A binder for this site on the UBN2_3 domain-containing protein from asterids faced a mixed chemical problem: it had to cover a helical surface of glycines and aliphatic side chains while accommodating the acidic and basic residues around it.

Target sequence: MASRAPCTFNIGNQTSTIETLTGTNFKRWKEDIGIQLGLMDLDIVLRKDEFPKPTEQSSIDEKAKYEKWKRVNCLCLMIIKRSISHNLIGALPEIEKAKKFFDDIAEKYQVI

Starting nanobody (VHH): QVQLVESGGGLVQAGGSLRLSCAASGFTLNLFLMGWYRQAPGKEREFVAAIVARDGRTYYADSVKGRFTISRDNAKNTVYLQMNSLKPEDTAVYYCAVFILRSGSIFDWERYWGQGTQVTVSS

Folding the sequences together gives this model.
Amino acid sequence: MASRAPCTFNIGNQTSTIETLTGTNFKRWKEDIGIQLGLMDLDIVLRKDEFPKPTEQSSIDEKAKYEKWKRVNCLCLMIIKRSISHNLIGALPEIEKAKKFFDDIAEKYQVI
Amino acid sequence: QVQLVESGGGLVQAGGSLRLSCAASGFTLNLFLMGWYRQAPGKEREFVAAIVARDGRTYYADSVKGRFTISRDNAKNTVYLQMNSLKPEDTAVYYCAVFILRSGSIFDWERYWGQGTQVTVSS
């Protein structure tokens, strides 16, 4: 059973046209993920490292940037998880960062 | 440089139609997506429709499915948005967008925006 993340953000006004990842569609699946994340302005967490975690001395702006990063990361995870099978989710460790999660899937499914 | 020129906006009665167009220039290769976003007063910019340059796949926001159609002229870098059955809530500035791949990576792209064209739907 998939782990329930404490993400409270809605996926909202998104298009869900991504076929479930299989052993034969990885390249298309990767493209479809990229398209959906890019259209929703969610792709930054797959391209850049996380913002530094704020401290009590962090500015309001720094805290807001980190909270936005957390929201985008959570939405990315949800979108990726919707596009893979329940069995694959259960075979992966719990991963909080969408980039690491995506990279682990990509490493598993790349064919040379 | 990438340049985007929108046209076709205006005032229309509810239930009416408009056709937006966007001519894109200043690039030769790596065009990935063309599309439309909109921003109503006091709201964030939201996705409307997009088309994949290579194979013509289309994507629509749920709020416009069945009413709006995105298309592309294969001979030009021009994208169109046919807007039918317009509602007052469709009132917004409509922005053309293009996504250009910077490298071979699907996640290494850059978005470019037009200046916007106003669409106003009166009741």

Every effect described here was computed from a predicted structure, and nothing was measured. Residues were numbered sequentially along each chain, without an antibody numbering scheme. Each trial modified the best design so far, the incumbent, and was compared with it.

## Trial 1: L33I+I100R

In the starting binder, L33 of CDR1 rested on target I35, while I100 of CDR3 had no lasting contact. The variant ranked better and became the incumbent. The new isoleucine still met target I35 and the arginine remained unengaged, but binder W109 gained a hydrogen bond to the target's G34 backbone and contact with its D43. The benefit may have been indirect, and neither substitution could be credited alone.

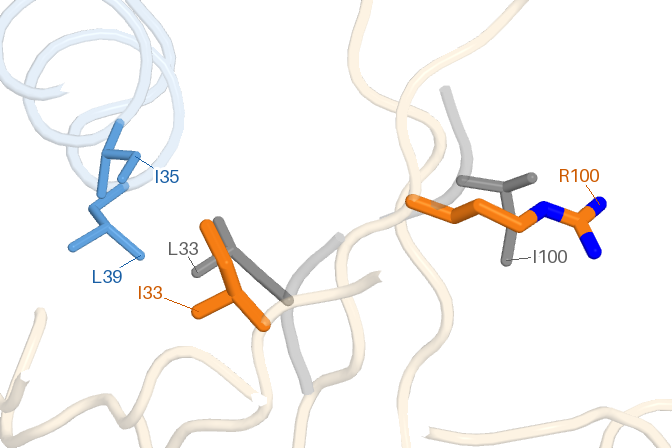
L33I+I100R with target I35 and L39, showing old side chains in gray, new ones in orange and target residues in blue. Throughout, dashed lines are the polar contacts of just the one model drawn; the discussion ignores those that don't recur across predictions.

## Trial 2: Y59F+D108G

Y59 in CDR2 hydrogen-bonded to target D32 and lay against I35 and L39; D108 in CDR3 formed a salt bridge with target R47. Replacing both was predicted to impair binding. F59 kept only the nonpolar contacts, and G108 merely grazed the target. Either lost polar interaction could have been responsible, as could a more flexible loop.

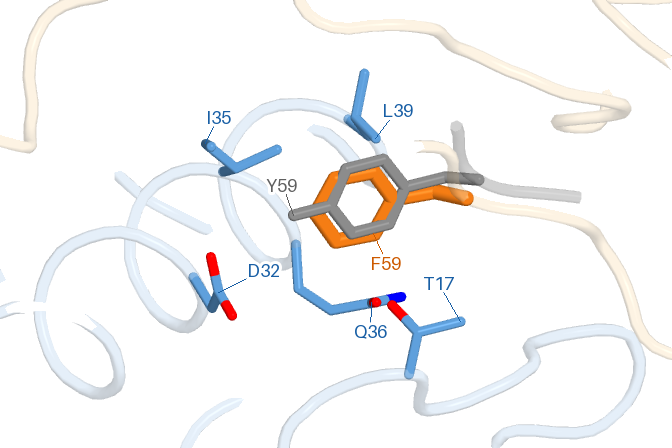
Y59F with target T17, D32, I35, Q36 and L39.

## Trial 3: I33Y+I106L

Binder I33 touched target I35, and I106 in CDR3 covered target E31 and G34. This pair ranked far worse. No reliable pose emerged, so contacts could not explain the result, although tyrosine may have been too bulky for position 33.

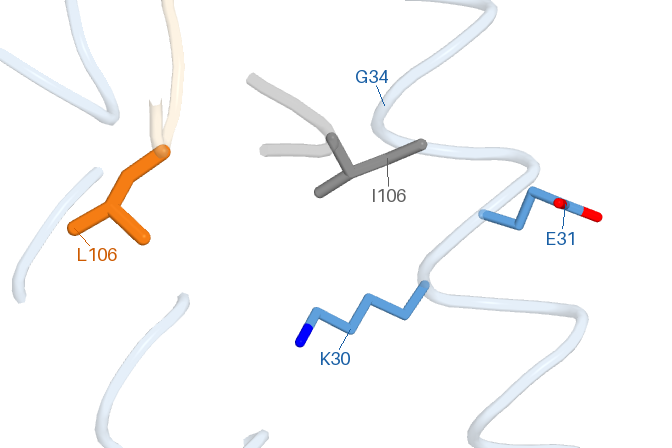
I106L, laid onto the incumbent's pose, with target K30, E31 and G34.

## Trial 4: I33Y+F107Y

The same substitution beside target I35 was paired with one at CDR3 F107, which contacted target G34, L46 and F102 and made a backbone hydrogen bond to R47. Affinity was expected to be greatly reduced, and again the binder could not be placed confidently. Suspicion fell on the shared I33Y, without clearing F107Y.

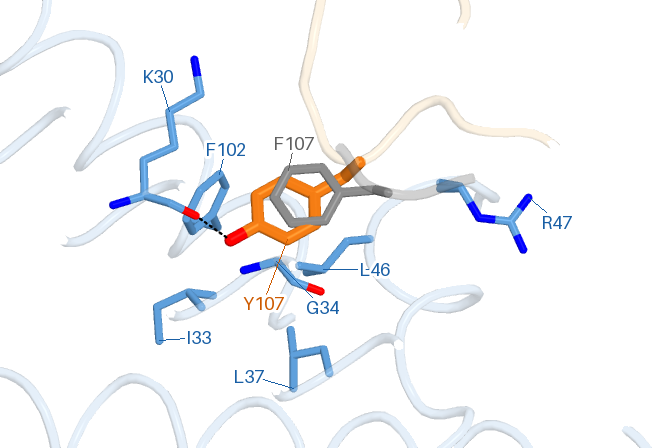
F107Y with target residues including G34, L37, L46 and F102.

## Trial 5: T28I+F99L

T28 in CDR1 had no stable partner, whereas F99 in CDR3 lay over target G38 and L39. These substitutions were predicted to boost binding and were carried forward. L99 retained both contacts, while binder F107 reached target L37 and binder R111 settled against target D41. The smaller leucine perhaps let CDR3 seat more closely, though T28I may also have contributed.

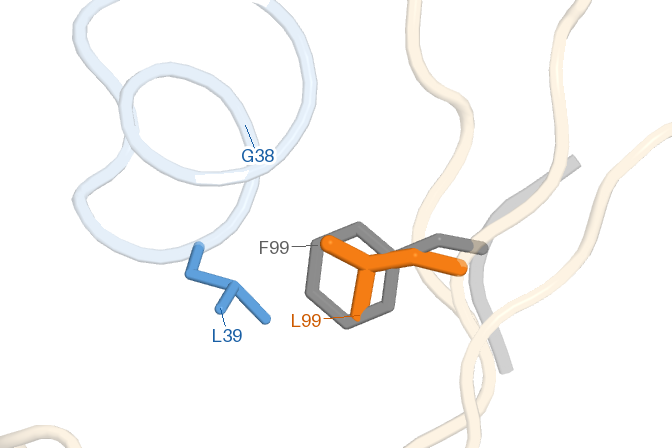
F99L with target G38 and L39.

## Trial 6: Y59W+D108L

Binder Y59 now leaned on target I35 and L39, and D108 still paired with target R47. The variant ranked worse. W59 spread onto target T17, I18, D32 and Q36 as well, while L108 touched R47 without a salt bridge. The broader aromatic contact apparently did not compensate for the missing charge, or was itself unfavorable.

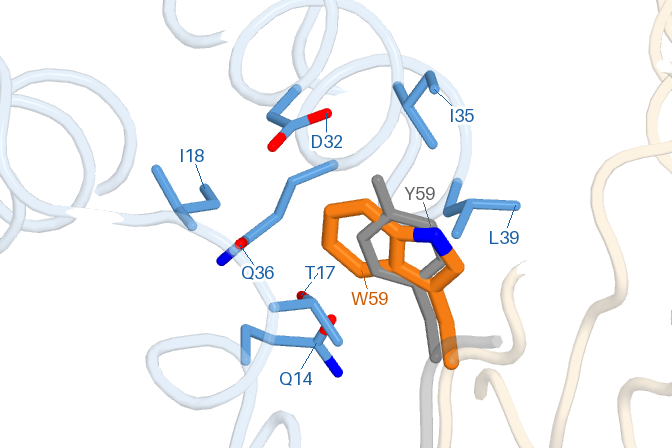
Y59W with target residues including T17, I18, D32, I35 and Q36.

## Trial 7: L99Y+R111Y

In CDR3, L99 covered target G38 and L39, while R111 hydrogen-bonded to the G38 backbone and formed salt bridges with target D41 and D43. Two tyrosines here were predicted to diminish binding severely. With no dependable pose, crowding and the loss of a positive charge beside two carboxylates remained conjectures.

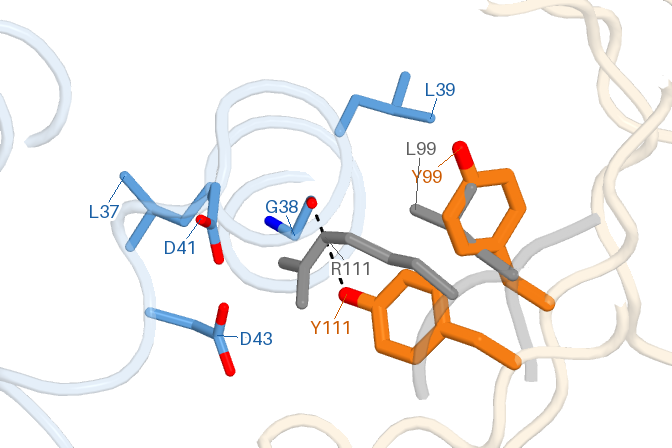
L99Y+R111Y with target L37, G38, L39, D41 and D43.

## Trial 8: R57K+R111M

R57 in CDR2 bridged target E31 and D32, close to the like-charged target R28; binder R111 engaged target G38, D41 and D43. Exchanging both arginines was expected to reduce affinity sharply. The pose shifted, K57 only brushed target T17, and M111 found no steady partner. Losing salt bridges at both acidic patches together probably unsettled the complex.

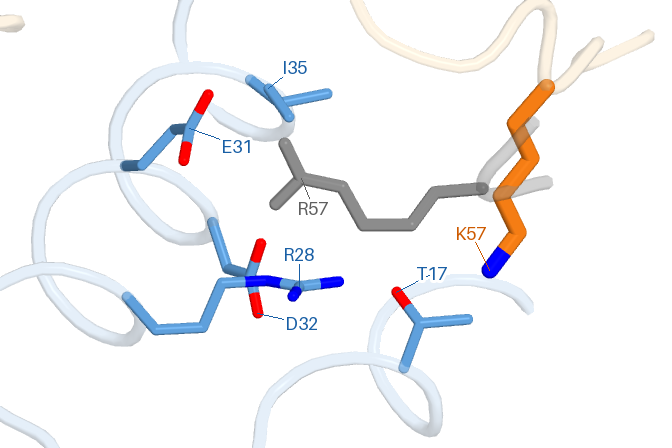
R57K with target T17, R28, E31, D32 and I35.

## Trial 9: I33L+R57T

Binder I33 lay against target I35 and L39, and R57 paired with target E31 and D32. The variant ranked about the same, and the incumbent stayed. L33 made the same contacts, while T57 gave up the salt bridges and scarcely reached target R28. Those bridges thus seemed dispensable here, possibly because repulsion from R28 offset them, although the two substitutions could have cancelled each other.

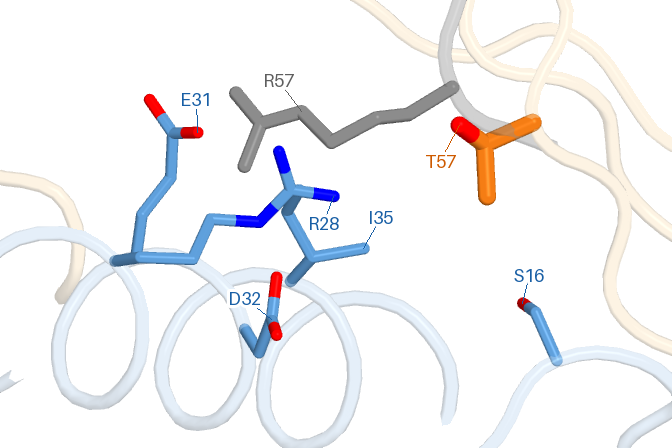
R57T with target S16, R28, E31, D32 and I35.

## Trial 10: R57T+D108Y

Here the binder's R57, partner of target E31 and D32, changed alongside D108, partner of target R47. The combination was predicted to impair binding. T57 made no lasting contact, and Y108 lay against R47 without a complementary charge. Comparison with trial 9 pointed to position 108 as the likelier cause.

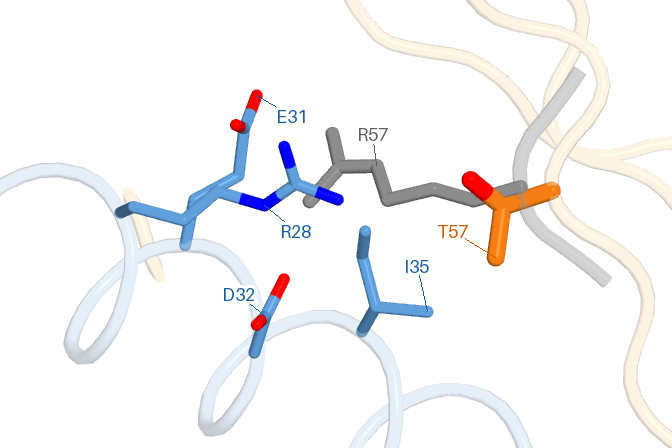
R57T with target R28, E31, D32 and I35.

## Trial 11: Y59K+R111K

Lysines replaced binder Y59, which rested on target I35 and L39, and binder R111, which engaged target G38, D41 and D43. Expected to enhance affinity, this variant became the incumbent. K59 touched only I35. K111 kept the G38 hydrogen bond and the D41 salt bridge, lost the D43 bridge and added contact with L39. Retaining a cation beside D41 probably mattered, but the contacts did not clearly explain the gain.

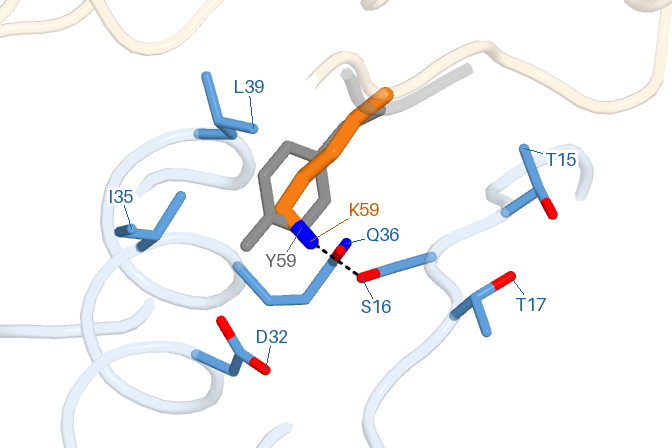
Y59K with target residues including T17, D32, I35 and L39.

## Trial 12: F107W+W109H

Binder F107 sat among target K30, G34, L37, L46 and F102. Its CDR3 neighbor W109 covered target G34, I35, G38 and D43, hydrogen-bonding to G34 and D43. The double substitution ranked far worse. W107 lost target L37 and the backbone hydrogen bond to R47, and H109 only skimmed G38 and D43. Glycines leave a flat patch on a helix, which an indole probably covered better than the smaller imidazole could.

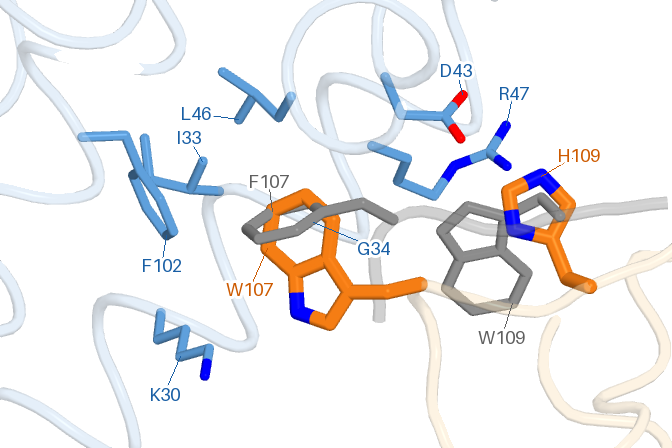
F107W+W109H with target residues including G34, D43, L46 and F102.

## Trial 13: I106F+D108E

Binder I106 fitted against target K30, E31 and G34, with D108 bridging to target R47. A large reduction in affinity was expected from this pair. F106 retained only K30, and E108 touched R47 but formed no salt bridge despite keeping its charge. Side-chain shape and length therefore appeared important along this stretch of CDR3.

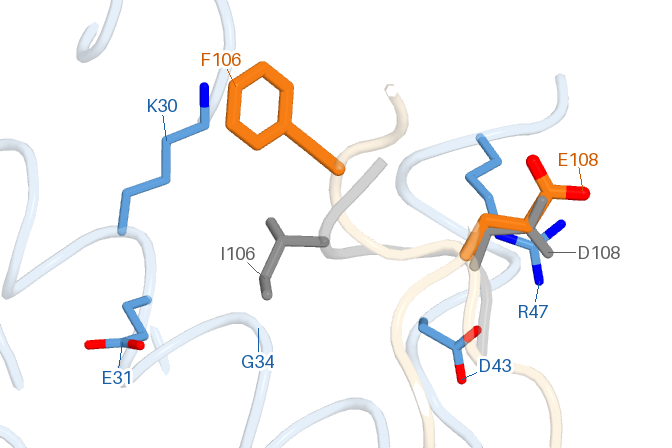
I106F+D108E with target K30, E31, G34, D43 and R47.

## Trial 14: R57G+L99F

Binder R57 paired with target E31 and D32, and L99 lay on target G38 and L39. The substitutions were predicted to diminish binding greatly. G57 had no stable contact, F99 kept the leucine's partners, and framework S63 lost its hydrogen bonds to target N13. Glycine may have loosened CDR2, and restoring phenylalanine may have undone the gain of trial 5.

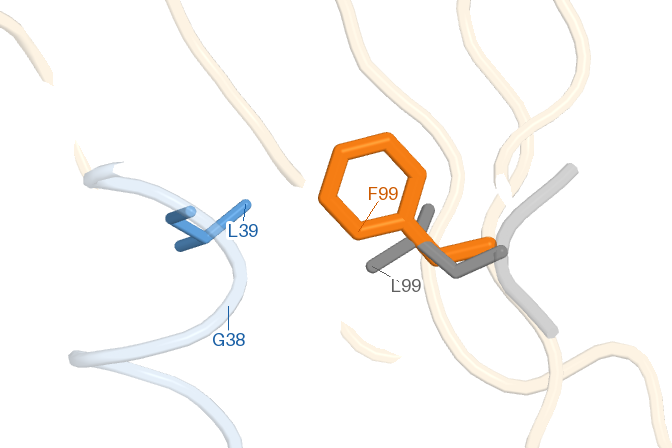
L99F with target G38 and L39.

## Trial 15: K59S+F107Y

Binder K59 touched target I35, while F107 occupied the patch formed by target K30, G34, L37, L46 and F102. This variant ranked far worse. S59 hardly reached target S16, Y107 lost L37, and binder I106 lost G34. A hydroxyl may have been costly in such nonpolar surroundings, consistent with trial 4, although F107Y was never tested alone.

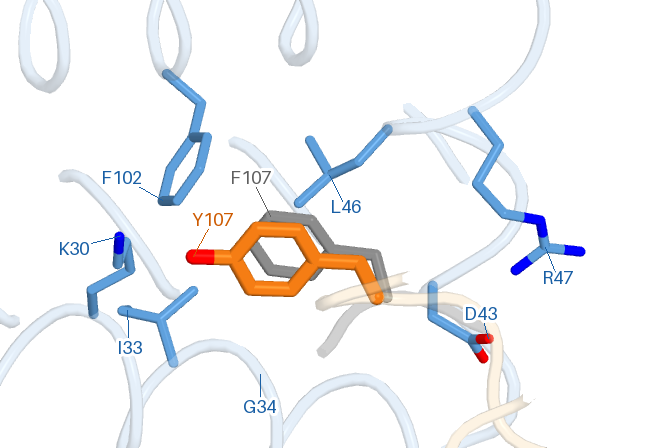
F107Y with target residues including K30, G34, L46 and F102.

## Trial 16: L99R+D108N

Binder L99 covered target G38 and L39, and D108 held its salt bridge to target R47. Their replacement was predicted to impair binding severely. In a shifted pose, R99 bridged target D41 and D43, but N108 only grazed R47, and binder Y37, F47 and A50 all lost target L39. The new ion pairs apparently could not repay those losses.

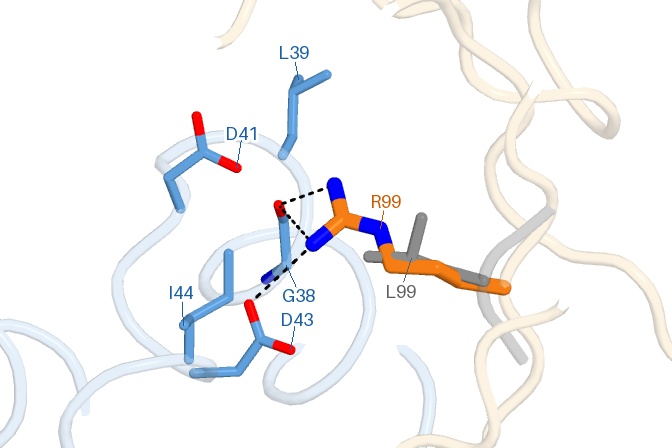
L99R, with the old binder laid onto the new pose, beside target G38, L39, D41, D43 and I44.

## The resulting design

The best design overall came from trial 11, carried T28I+L33I+Y59K+F99L+I100R+R111K, and ranked far better than the start, with a confidently predicted interface.

Final sequence: QVQLVESGGGLVQAGGSLRLSCAASGFILNLFIMGWYRQAPGKEREFVAAIVARDGRTKYADSVKGRFTISRDNAKNTVYLQMNSLKPEDTAVYYCAVLRLRSGSIFDWEKYWGQGTQVTVSS

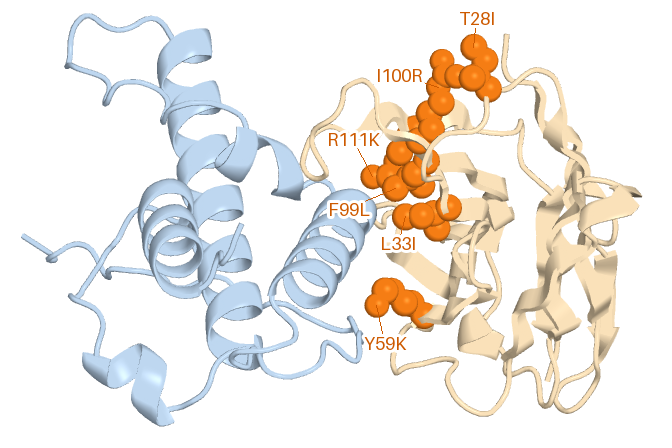
The whole final complex, with the target in pale blue, the binder in pale orange and side chains differing from the start as orange spheres.

Because substitutions came in pairs, preferences at single positions remained inferences. The predictions favored close nonpolar coverage of the target helix by CDR3: isoleucine at 106, phenylalanine at 107 against target L37, L46 and F102, tryptophan at 109 over the glycines, and leucine at 99. Binder Y37, F47 and A50 surrounded target L39, while isoleucine or leucine at binder position 33 suited target I35.

Around this core, the predictions favored aspartate at 108 opposite target R47 and lysine or arginine at 111 opposite target D41. In CDR2, lysine suited position 59, and position 57 appeared to tolerate threonine. They argued against tyrosine at binder position 33, aromatic or charged residues at 99, reshaping 106, enlarging 107, shrinking 109, replacing D108 even with glutamate, and removing the positive charge at 111.